# Mutations on a minibinder for protein-L-isoaspartate O-methyltransferase

Target, protein-L-isoaspartate O-methyltransferase from Micrococcaceae (possibly one domain of it): MRRRRRRDFLPKDQRKFAGYNRPIHIGYDQTNSQPSTVADMLWLLDVHPGHKVLDVGAGSGWTTAILGDLVTETGSVLGLEIIPELADPAAAALEQQNLPWCRIETATHGALGAPNEAPFDRILVSAEARHLPHDLVEQLTDNGMMVITVAGYMLRVVRHGPDSNDAEITRHGAYRFVDLIT

Starting minibinder, 63 residues: MLTYEDLPRFMERLLGIGDPEERRAHIREFKRRIDADPDAQDITVLARVQVRKAFGAEHLDAL

A model of the two together, with the target as the first chain:
């Protein structure tokens, strides 16, 4: 059985670091996230088979592929990366993974998330925002969940009903991520 | 070398253990296999999620 490997999502000169529990530079001041941080985020996000998932700040595509395993072929994952020089290699790496329910696209400036494909059951944001982006909360299903770092704190956001301002927000420690680019 | 089949086997063993210290010992054994395999970080991520979901955060110290 083919195993997904972190190294397959890294630039060639960084692959020797694939086994470390550390962030790994992928260029453009971006990183492939630290594995234990990814695990913390995924535990909070609570992804299940069949979920429709948005992965904002897909970067190298490694976490997108892990999300793909979690949702199974019964669900879907859309990864968005605003830097096309990162999005293109990430999409290529993902294509080698036999995950046809997953894709990575270059994000459009000025439009956060993917409103034309909303709602999503789960949204993961692998970047730090200064303020909670209400546009993403509006893209959640009823009782949908988002995990995002805001002002240095990892938050879980649960949407309850039609008013995104009434979302349930819990704080889950201090983390450092690259800034969310819009 | 670890495969994706090793994780469900590992979790099945842990779920059959009632004593938390015995569970942690098995987690440390699995951790040694992870540390010996530079391609195991995908399995590490999934294991940390599943162990925390089943037994709580206190078991993550061994992983």
């Amino acid at each position: 059985m083919r195993r997904r490997r972190r190294r397959d999502f890294l630039p060639k000169d960084q692959r020797k670091f694939a086994g470390y529990n550390r962030p790994i530079h992928i260029g453009y001041d971006q990183t492939n996230s630290q594995p234990s941080t990814v695990a913390d985020m995924l535990w909070l996000l609570d992804v299940h088979p069949g979920h429709k998932v948005l992965d904002v700040g897909a970067g190298s595509g490694w976490t997108t592929a892990i999300l793909g395993d979690l949702v199974t072929e019964t669900g879907s994952v859309l990864g968005l990366e605003i830097i096309p020089e990162l999005a293109d290699p990430a999409a290529a790496a993902l294509e080698q993974q036999n995950l046809p329910w997953c894709r990575i696209e270059t994000a459009t400036h000025g439009a956060l998330g993917a409103p034309n494909e909303a709602p999503f059951d789960r949204i993961l944001v692998s970047a730090e925002a200064r303020h909670l982006p209400h546009d993403l909360v509006e893209q959640l299903t009823d009782n949908g969940m988002m995990v995002i770092t805001v002002a240095g704190y990892m938050l879980r956001v649960v949407r309850h009903g039609p008013d995104s301002n009434d979302a349930e927000i819990t704080r889950h420690g201090a983390y450092r991520f690259v800034d969310l680019i819009t | 070398m670890l495969t994706y089949e090793d994780l469900p086997r590992f979790m099945e063993r842990l779920l059959g253990i009632g004593d938390p210290e015995e569970r942690r010992a098995h987690i440390r054994e699995f951790k040694r296999r992870i540390d010996a395999d530079p391609d195991a970080q995908d399995i590490t991520v999934l294991a940390r999620v599943q162990v925390r979901k089943a037994f709580g955060a206190e078991h993550l110290d061994a992983l």

The target belongs to a family of enzymes that repair proteins damaged at aspartate and asparagine residues. The site had two characters. One was the target's N-terminal stretch, Met1 followed by a run of arginines, which is strongly positive. The other was a greasier patch formed by Pro35, Val38, Ala39, Leu42, Trp43, Trp62 and Ile66, with the acidic Asp40 beside it.

The starting binder met the arginines with a loop carrying Tyr4, Asp37 and Asp39, and with Asp42 at the start of its third helix. Further along that helix, Val45 and Val49 faced the greasy patch, while Arg52 reached Asp40. This starting design was the first reference.

The structures and the verdicts on binding below are all computed from modelled interfaces; none was measured.

## 1. Val45 to Phe

The first candidate enlarged a side chain in the middle of the binder's third helix. Val45 packed against target Pro35, Val38, Ala39, Trp62 and Ile66, so it sat squarely on the greasy patch.

The mutation is predicted to be strongly damaging, and the reference stayed as it was. The model gave no reliable placement for Phe45, so its contacts cannot be read. Phe is as greasy as Val but much larger, and the likely problem is a lack of room.

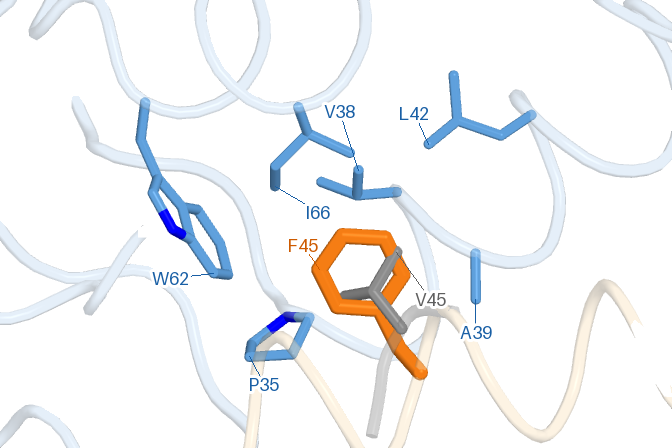
Close-up of Val45 to Phe, with the old side chain in gray, the new one in orange and target residues including Pro35, Val38, Ala39 and Trp62 in blue. In every panel, a dashed line is a polar contact in that particular model; the text follows the consensus of the predictions, so the two can differ.

## 2. Asp39 to Ser

Asp39 sat in the binder's loop just before the third helix. It packed on target Arg5 and Arg7 and formed a salt bridge with Arg7. Ser is smaller and has no charge.

This candidate is predicted to be badly damaging, so Asp39 remained. Ser39 hydrogen-bonded to Arg3 and still touched Arg5, but contact with Arg7 was gone. Binder Tyr4 also lost its contacts with Arg4. Losing a negative charge among arginines may have contributed.

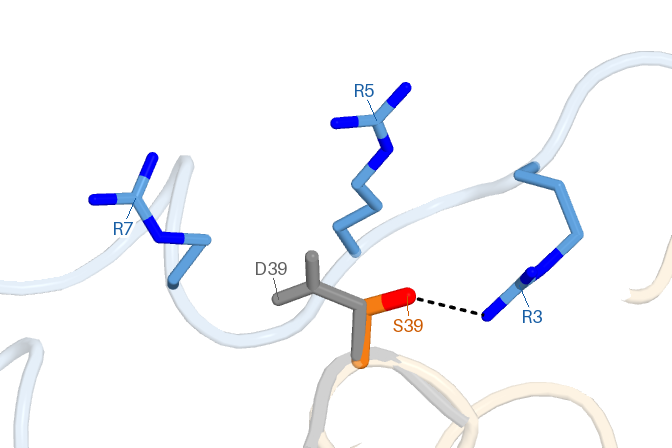
Close-up of Asp39 to Ser, with target Arg3, Arg5 and Arg7.

## 3. Asp39 to Glu

The same position was tried again on the same reference, where Asp39 bridged to Arg7 and packed on Arg5 and Arg7. Glu keeps the negative charge on a longer side chain.

It is predicted to be tolerated, with no real change in standing, and the reference kept Asp39. Glu39 held the salt bridge and the packing, and its backbone hydrogen-bonded to Arg3. Nearby, Asp42 picked up a salt bridge with Arg3, while Tyr4 lost its contacts with Arg4. Preserving the charge probably explains why so little was lost.

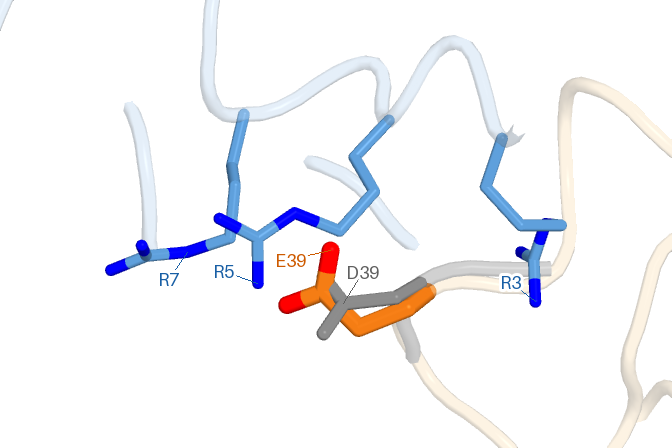
Close-up of Asp39 to Glu, with target Arg3, Arg5 and Arg7.

## 4. Thr44 to Tyr

Thr44, on the third helix, made no steady contact with the target. Tyr offers a large aromatic ring with a polar hydroxyl group at its tip.

The mutation is predicted to be advantageous, by a plain margin, and Tyr44 was carried forward into a new reference. The new side chain packed on target Pro35 and Ser36. Asp42 now formed a salt bridge with Arg3, whereas Asp37 gave up its own, and Tyr4 shifted to Met1, Arg2 and Arg3. The likeliest gain is the added aromatic surface against Pro35, where there had been no contact before.

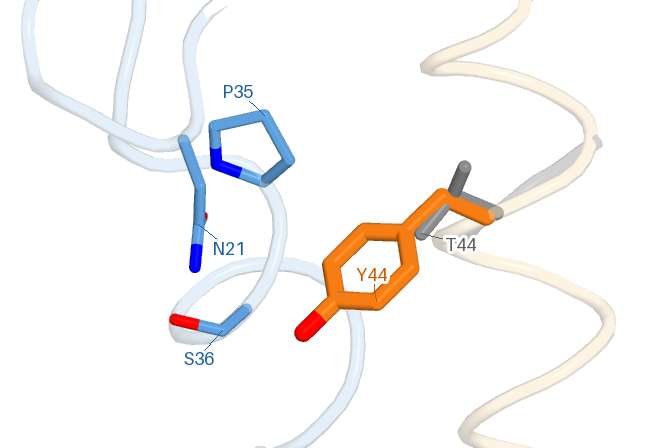
Close-up of Thr44 to Tyr, with target Asn21, Pro35 and Ser36.

## 5. Arg52 to Gln

Arg52, near the far end of the same helix, did two jobs: it formed a salt bridge with target Asp40 and packed on Trp43. Gln is polar but uncharged, and shorter.

This one is predicted to be severely damaging, and Arg52 stayed. Gln52 still packed on Trp43 but had no salt bridge to Asp40. Asp42 also lost its contacts with Arg3, although Asp37 regained a salt bridge there. The missing charge opposite Asp40 is a reasonable suspect, though the contacts around Arg3 moved as well.

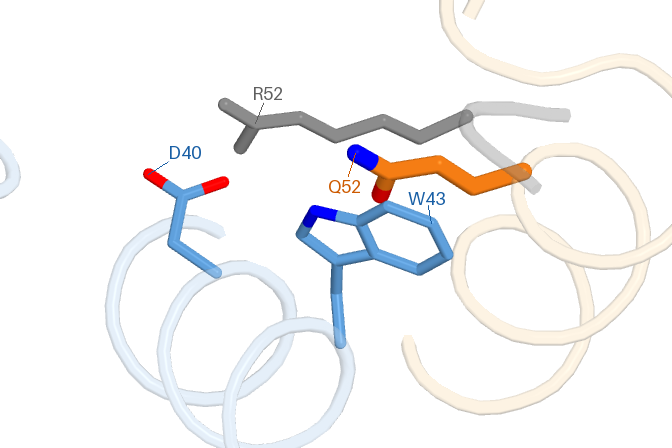
Close-up of Arg52 to Gln, with target Asp40 and Trp43.

## 6. Tyr4 to Phe

In the reference, Tyr4 lay in the binder's N-terminal loop. It packed on target Met1, Arg2 and Arg3, and its side chain hydrogen-bonded to the backbone of Arg3. Phe keeps the ring and removes the hydroxyl.

Despite being a small change on paper, it is predicted to be highly damaging, and Tyr4 was retained. Phe4 left the arginine stretch and rested against Asp69 instead. Contacts elsewhere suffered too, including the backbone hydrogen bond between binder Pro38 and target Gly19. A side chain that cannot hydrogen-bond appears poorly suited to this polar stretch.

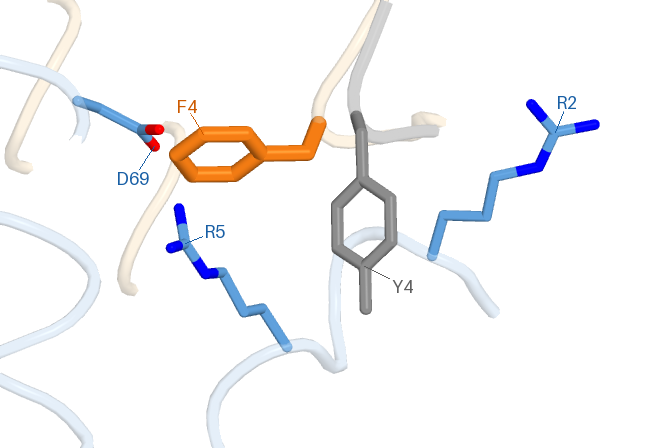
Close-up of Tyr4 to Phe, with the old binder laid onto the new pose and target Arg2, Arg5 and Asp69 drawn.

## 7. Val45 to Lys

Val45 came up again, still packed on target Pro35, Val38, Ala39 and Trp62. Lys puts a long, positively charged side chain there.

The prediction is again strongly damaging, and Val45 stayed in the reference. Lys45 had no reliable placement in the model, so no new contacts can be described. A charge facing a greasy patch is the probable difficulty.

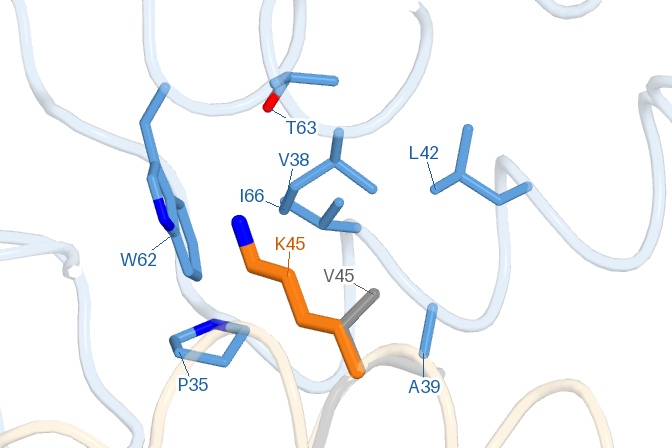
Close-up of Val45 to Lys, with the variant laid onto the earlier design's pose and target residues including Pro35, Val38, Ala39 and Trp62 drawn.

## 8. Asp39 to Asn

By now Asp39 hydrogen-bonded to target Arg3 through its backbone, as well as packing on Arg5 and Arg7 and bridging to Arg7. Asn is close to Asp in size but carries no charge.

The swap is predicted to be tolerated, leaving the candidate about level with the reference, which did not change. Asn39 kept the backbone hydrogen bond and the packing on Arg5, but lost Arg7 altogether. So the Arg7 salt bridge does not look essential here, and its loss alone cannot account for the poor showing of Ser39 in the earlier background.

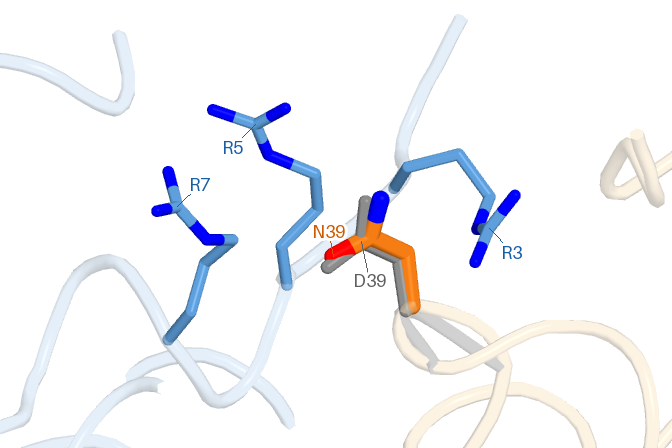
Close-up of Asp39 to Asn, with target Arg3, Arg5 and Arg7.

## 9. Arg52 to Tyr

Arg52 still bridged to target Asp40 and packed on Trp43. Tyr gives up the positive charge, as Gln did, but brings an aromatic ring.

It is predicted to be tolerated, roughly matching the reference, and Arg52 was kept. Tyr52 packed on Trp43 and made no salt bridge with Asp40. Ring against ring may make up for the lost charge, something Gln could not offer.

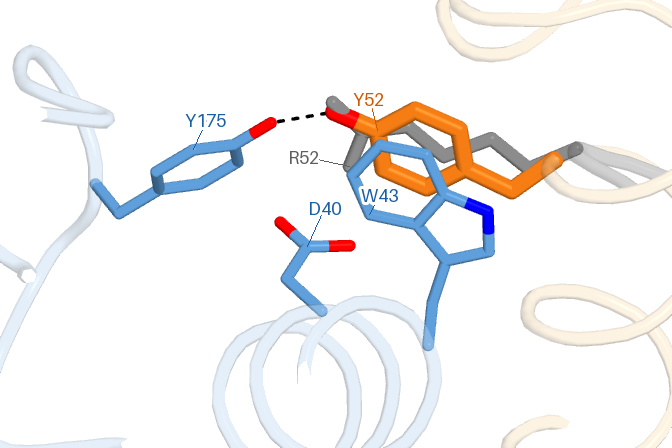
Close-up of Arg52 to Tyr, with target Asp40, Trp43 and Tyr175.

## 10. Tyr4 to Ser

Tyr4 packed on target Met1, Arg2 and Arg3 and hydrogen-bonded to the backbone of Arg3. Ser removes the whole ring but retains a hydroxyl.

The mutation is predicted to be advantageous, again by a plain margin, and Ser4 joined Tyr44 in the reference. Ser4 dropped the packing and hydrogen-bonded to the backbone of Met1. Taken with Phe4, this suggests that the ability to hydrogen-bond matters more here than the ring does, though one modelled bond hardly explains the whole gain.

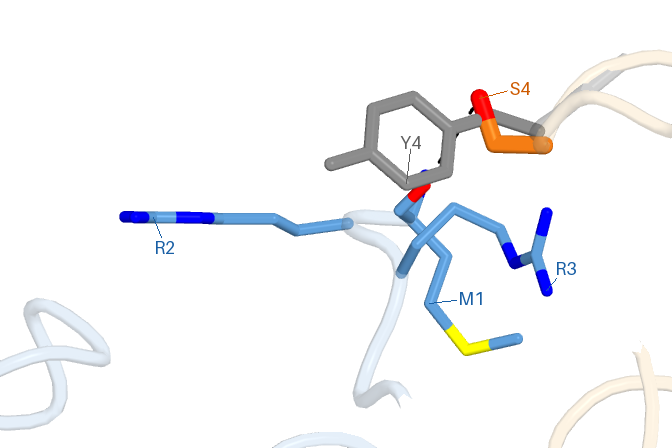
Close-up of Tyr4 to Ser, with target Met1, Arg2 and Arg3.

## 11. Arg48 to Ala

Arg48, on the third helix, packed on target Ser36 and Ala39 and formed a salt bridge with Asp40. Ala cuts the side chain back to a stub.

Even so, the candidate is predicted to be tolerated, at about the reference's level, and Arg48 stayed. Ala48 made only slight contact with Ala39, and Val45 no longer packed on Trp62. Arg52 also bridges to Asp40, which may be why losing Arg48 cost so little.

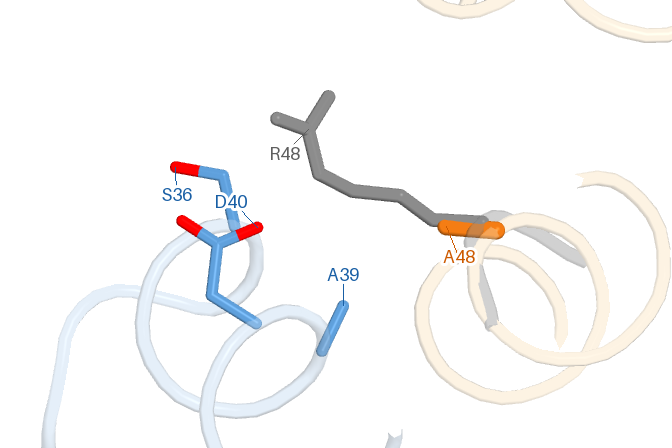
Close-up of Arg48 to Ala, with target Ser36, Ala39 and Asp40.

## 12. Lys53 to Gly

Lys53, next to Arg52, formed a salt bridge with target Asp46. Gly has no side chain and generally makes a helix more flexible.

The effect is predicted to be neutral, so this too was tolerated, and Lys53 remained. Gly53 had only a faint contact with Trp43, and Val49 stopped packing on Leu42. The Asp46 salt bridge probably lies at the margin of what holds the complex together.

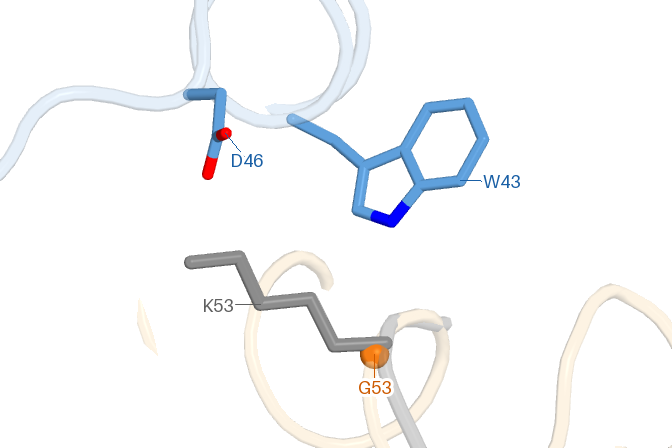
Close-up of Lys53 to Gly, with target Trp43 and Asp46.

## 13. Leu46 to Ile

Leu46 packed on target Met1 from the third helix. Ile is equally greasy and similar in size, but branches closer to the backbone.

The candidate is predicted to be tolerated, with no meaningful shift, and Leu46 was kept. Ile46 packed on Met1 just as Leu had, which fits a swap between two such similar side chains.

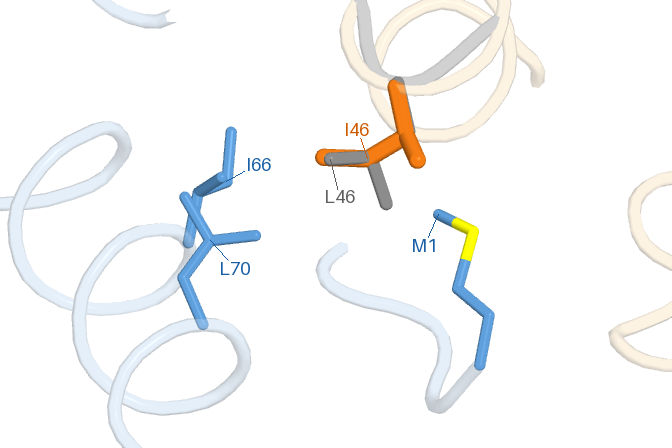
Close-up of Leu46 to Ile, with target Met1, Ile66 and Leu70.

## 14. Asp39 to Glu, revisited

This mutation returned on a reference that now carried Tyr44 and Ser4. Asp39 bridged to target Arg7, packed on Arg5 and Arg7, and hydrogen-bonded to Arg3 through its backbone.

Glu39 is once more predicted to be tolerated, and the reference did not move. It kept the backbone hydrogen bond and formed salt bridges with both Arg5 and Arg7. The extra salt bridge brought no predicted gain, perhaps because this stretch was already well supplied with negative charge.

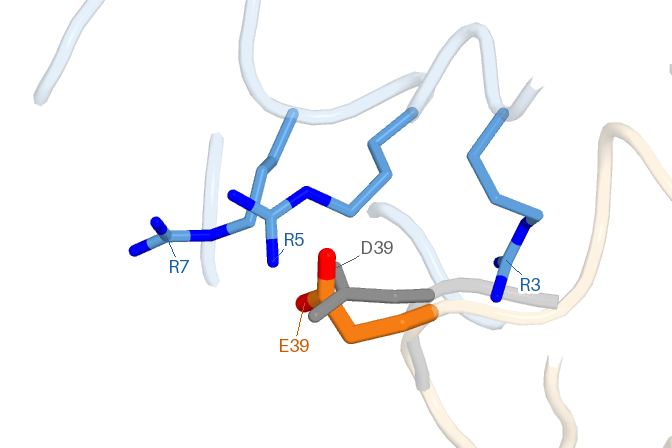
Close-up of Asp39 to Glu in the later reference, with target Arg3, Arg5 and Arg7.

## 15. Asp39 to Gln

With the same contacts at stake, Gln offered Glu's length without its charge.

It is predicted to be tolerated, on a par with the reference, so Asp39 stayed. Gln39 packed on Arg5 and Arg7, hydrogen-bonded to Arg5, and kept the backbone hydrogen bond to Arg3. Polar contacts seem able to stand in for the salt bridge.

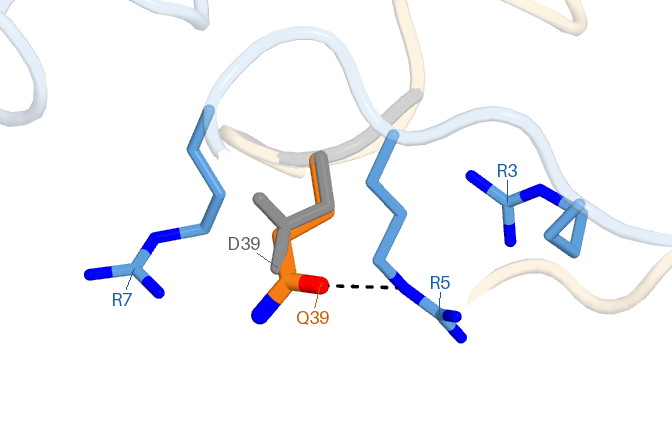
Close-up of Asp39 to Gln, with target Arg3, Arg5 and Arg7.

## The final design

The best design was the reference carrying Thr44 to Tyr and Tyr4 to Ser. It is predicted to be far better than the starting binder.

Final minibinder: MLTSEDLPRFMERLLGIGDPEERRAHIREFKRRIDADPDAQDIYVLARVQVRKAFGAEHLDAL

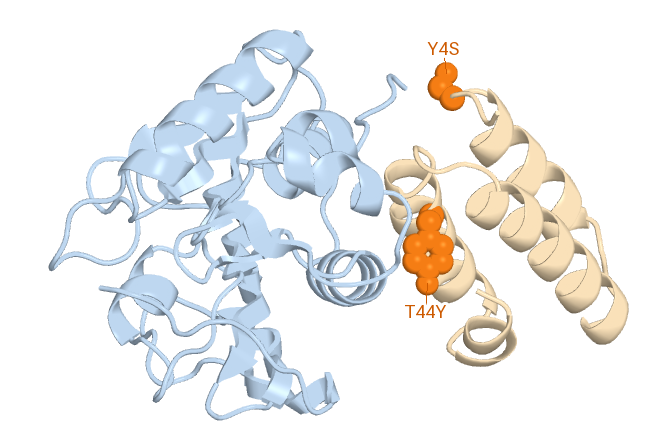
The whole final complex, with the target in pale blue, the binder in pale orange and the side chains that differ from the start as orange spheres.

## What this target wants from a binder

The predictions favor a helix laid against the greasy patch, with polar and acidic groups meeting the arginine-rich N-terminus. Position 45 looks the least forgiving: Val suits it, while the bulk of Phe and the charge of Lys were both predicted to be damaging. Position 44 favors a large aromatic such as Tyr, which can reach Pro35 and Ser36.

At position 4, the predictions favor a small side chain that can hydrogen-bond. Ser did better than Tyr, and Phe, which lacks the hydroxyl, did much worse. Position 52 accepts Arg, facing Asp40 and Trp43, or Tyr, resting on Trp43; Gln is best avoided.

Position 39 is more open. Asp, Glu, Asn and Gln came out about equal, so a full charge does not seem necessary. Ser fared badly, but only in the starting background, and the contacts do not fully explain why. Positions 48, 53 and 46 tolerated the single changes tried, which makes them reasonable places to vary a design, preferably one at a time, since their combined effects were not tested.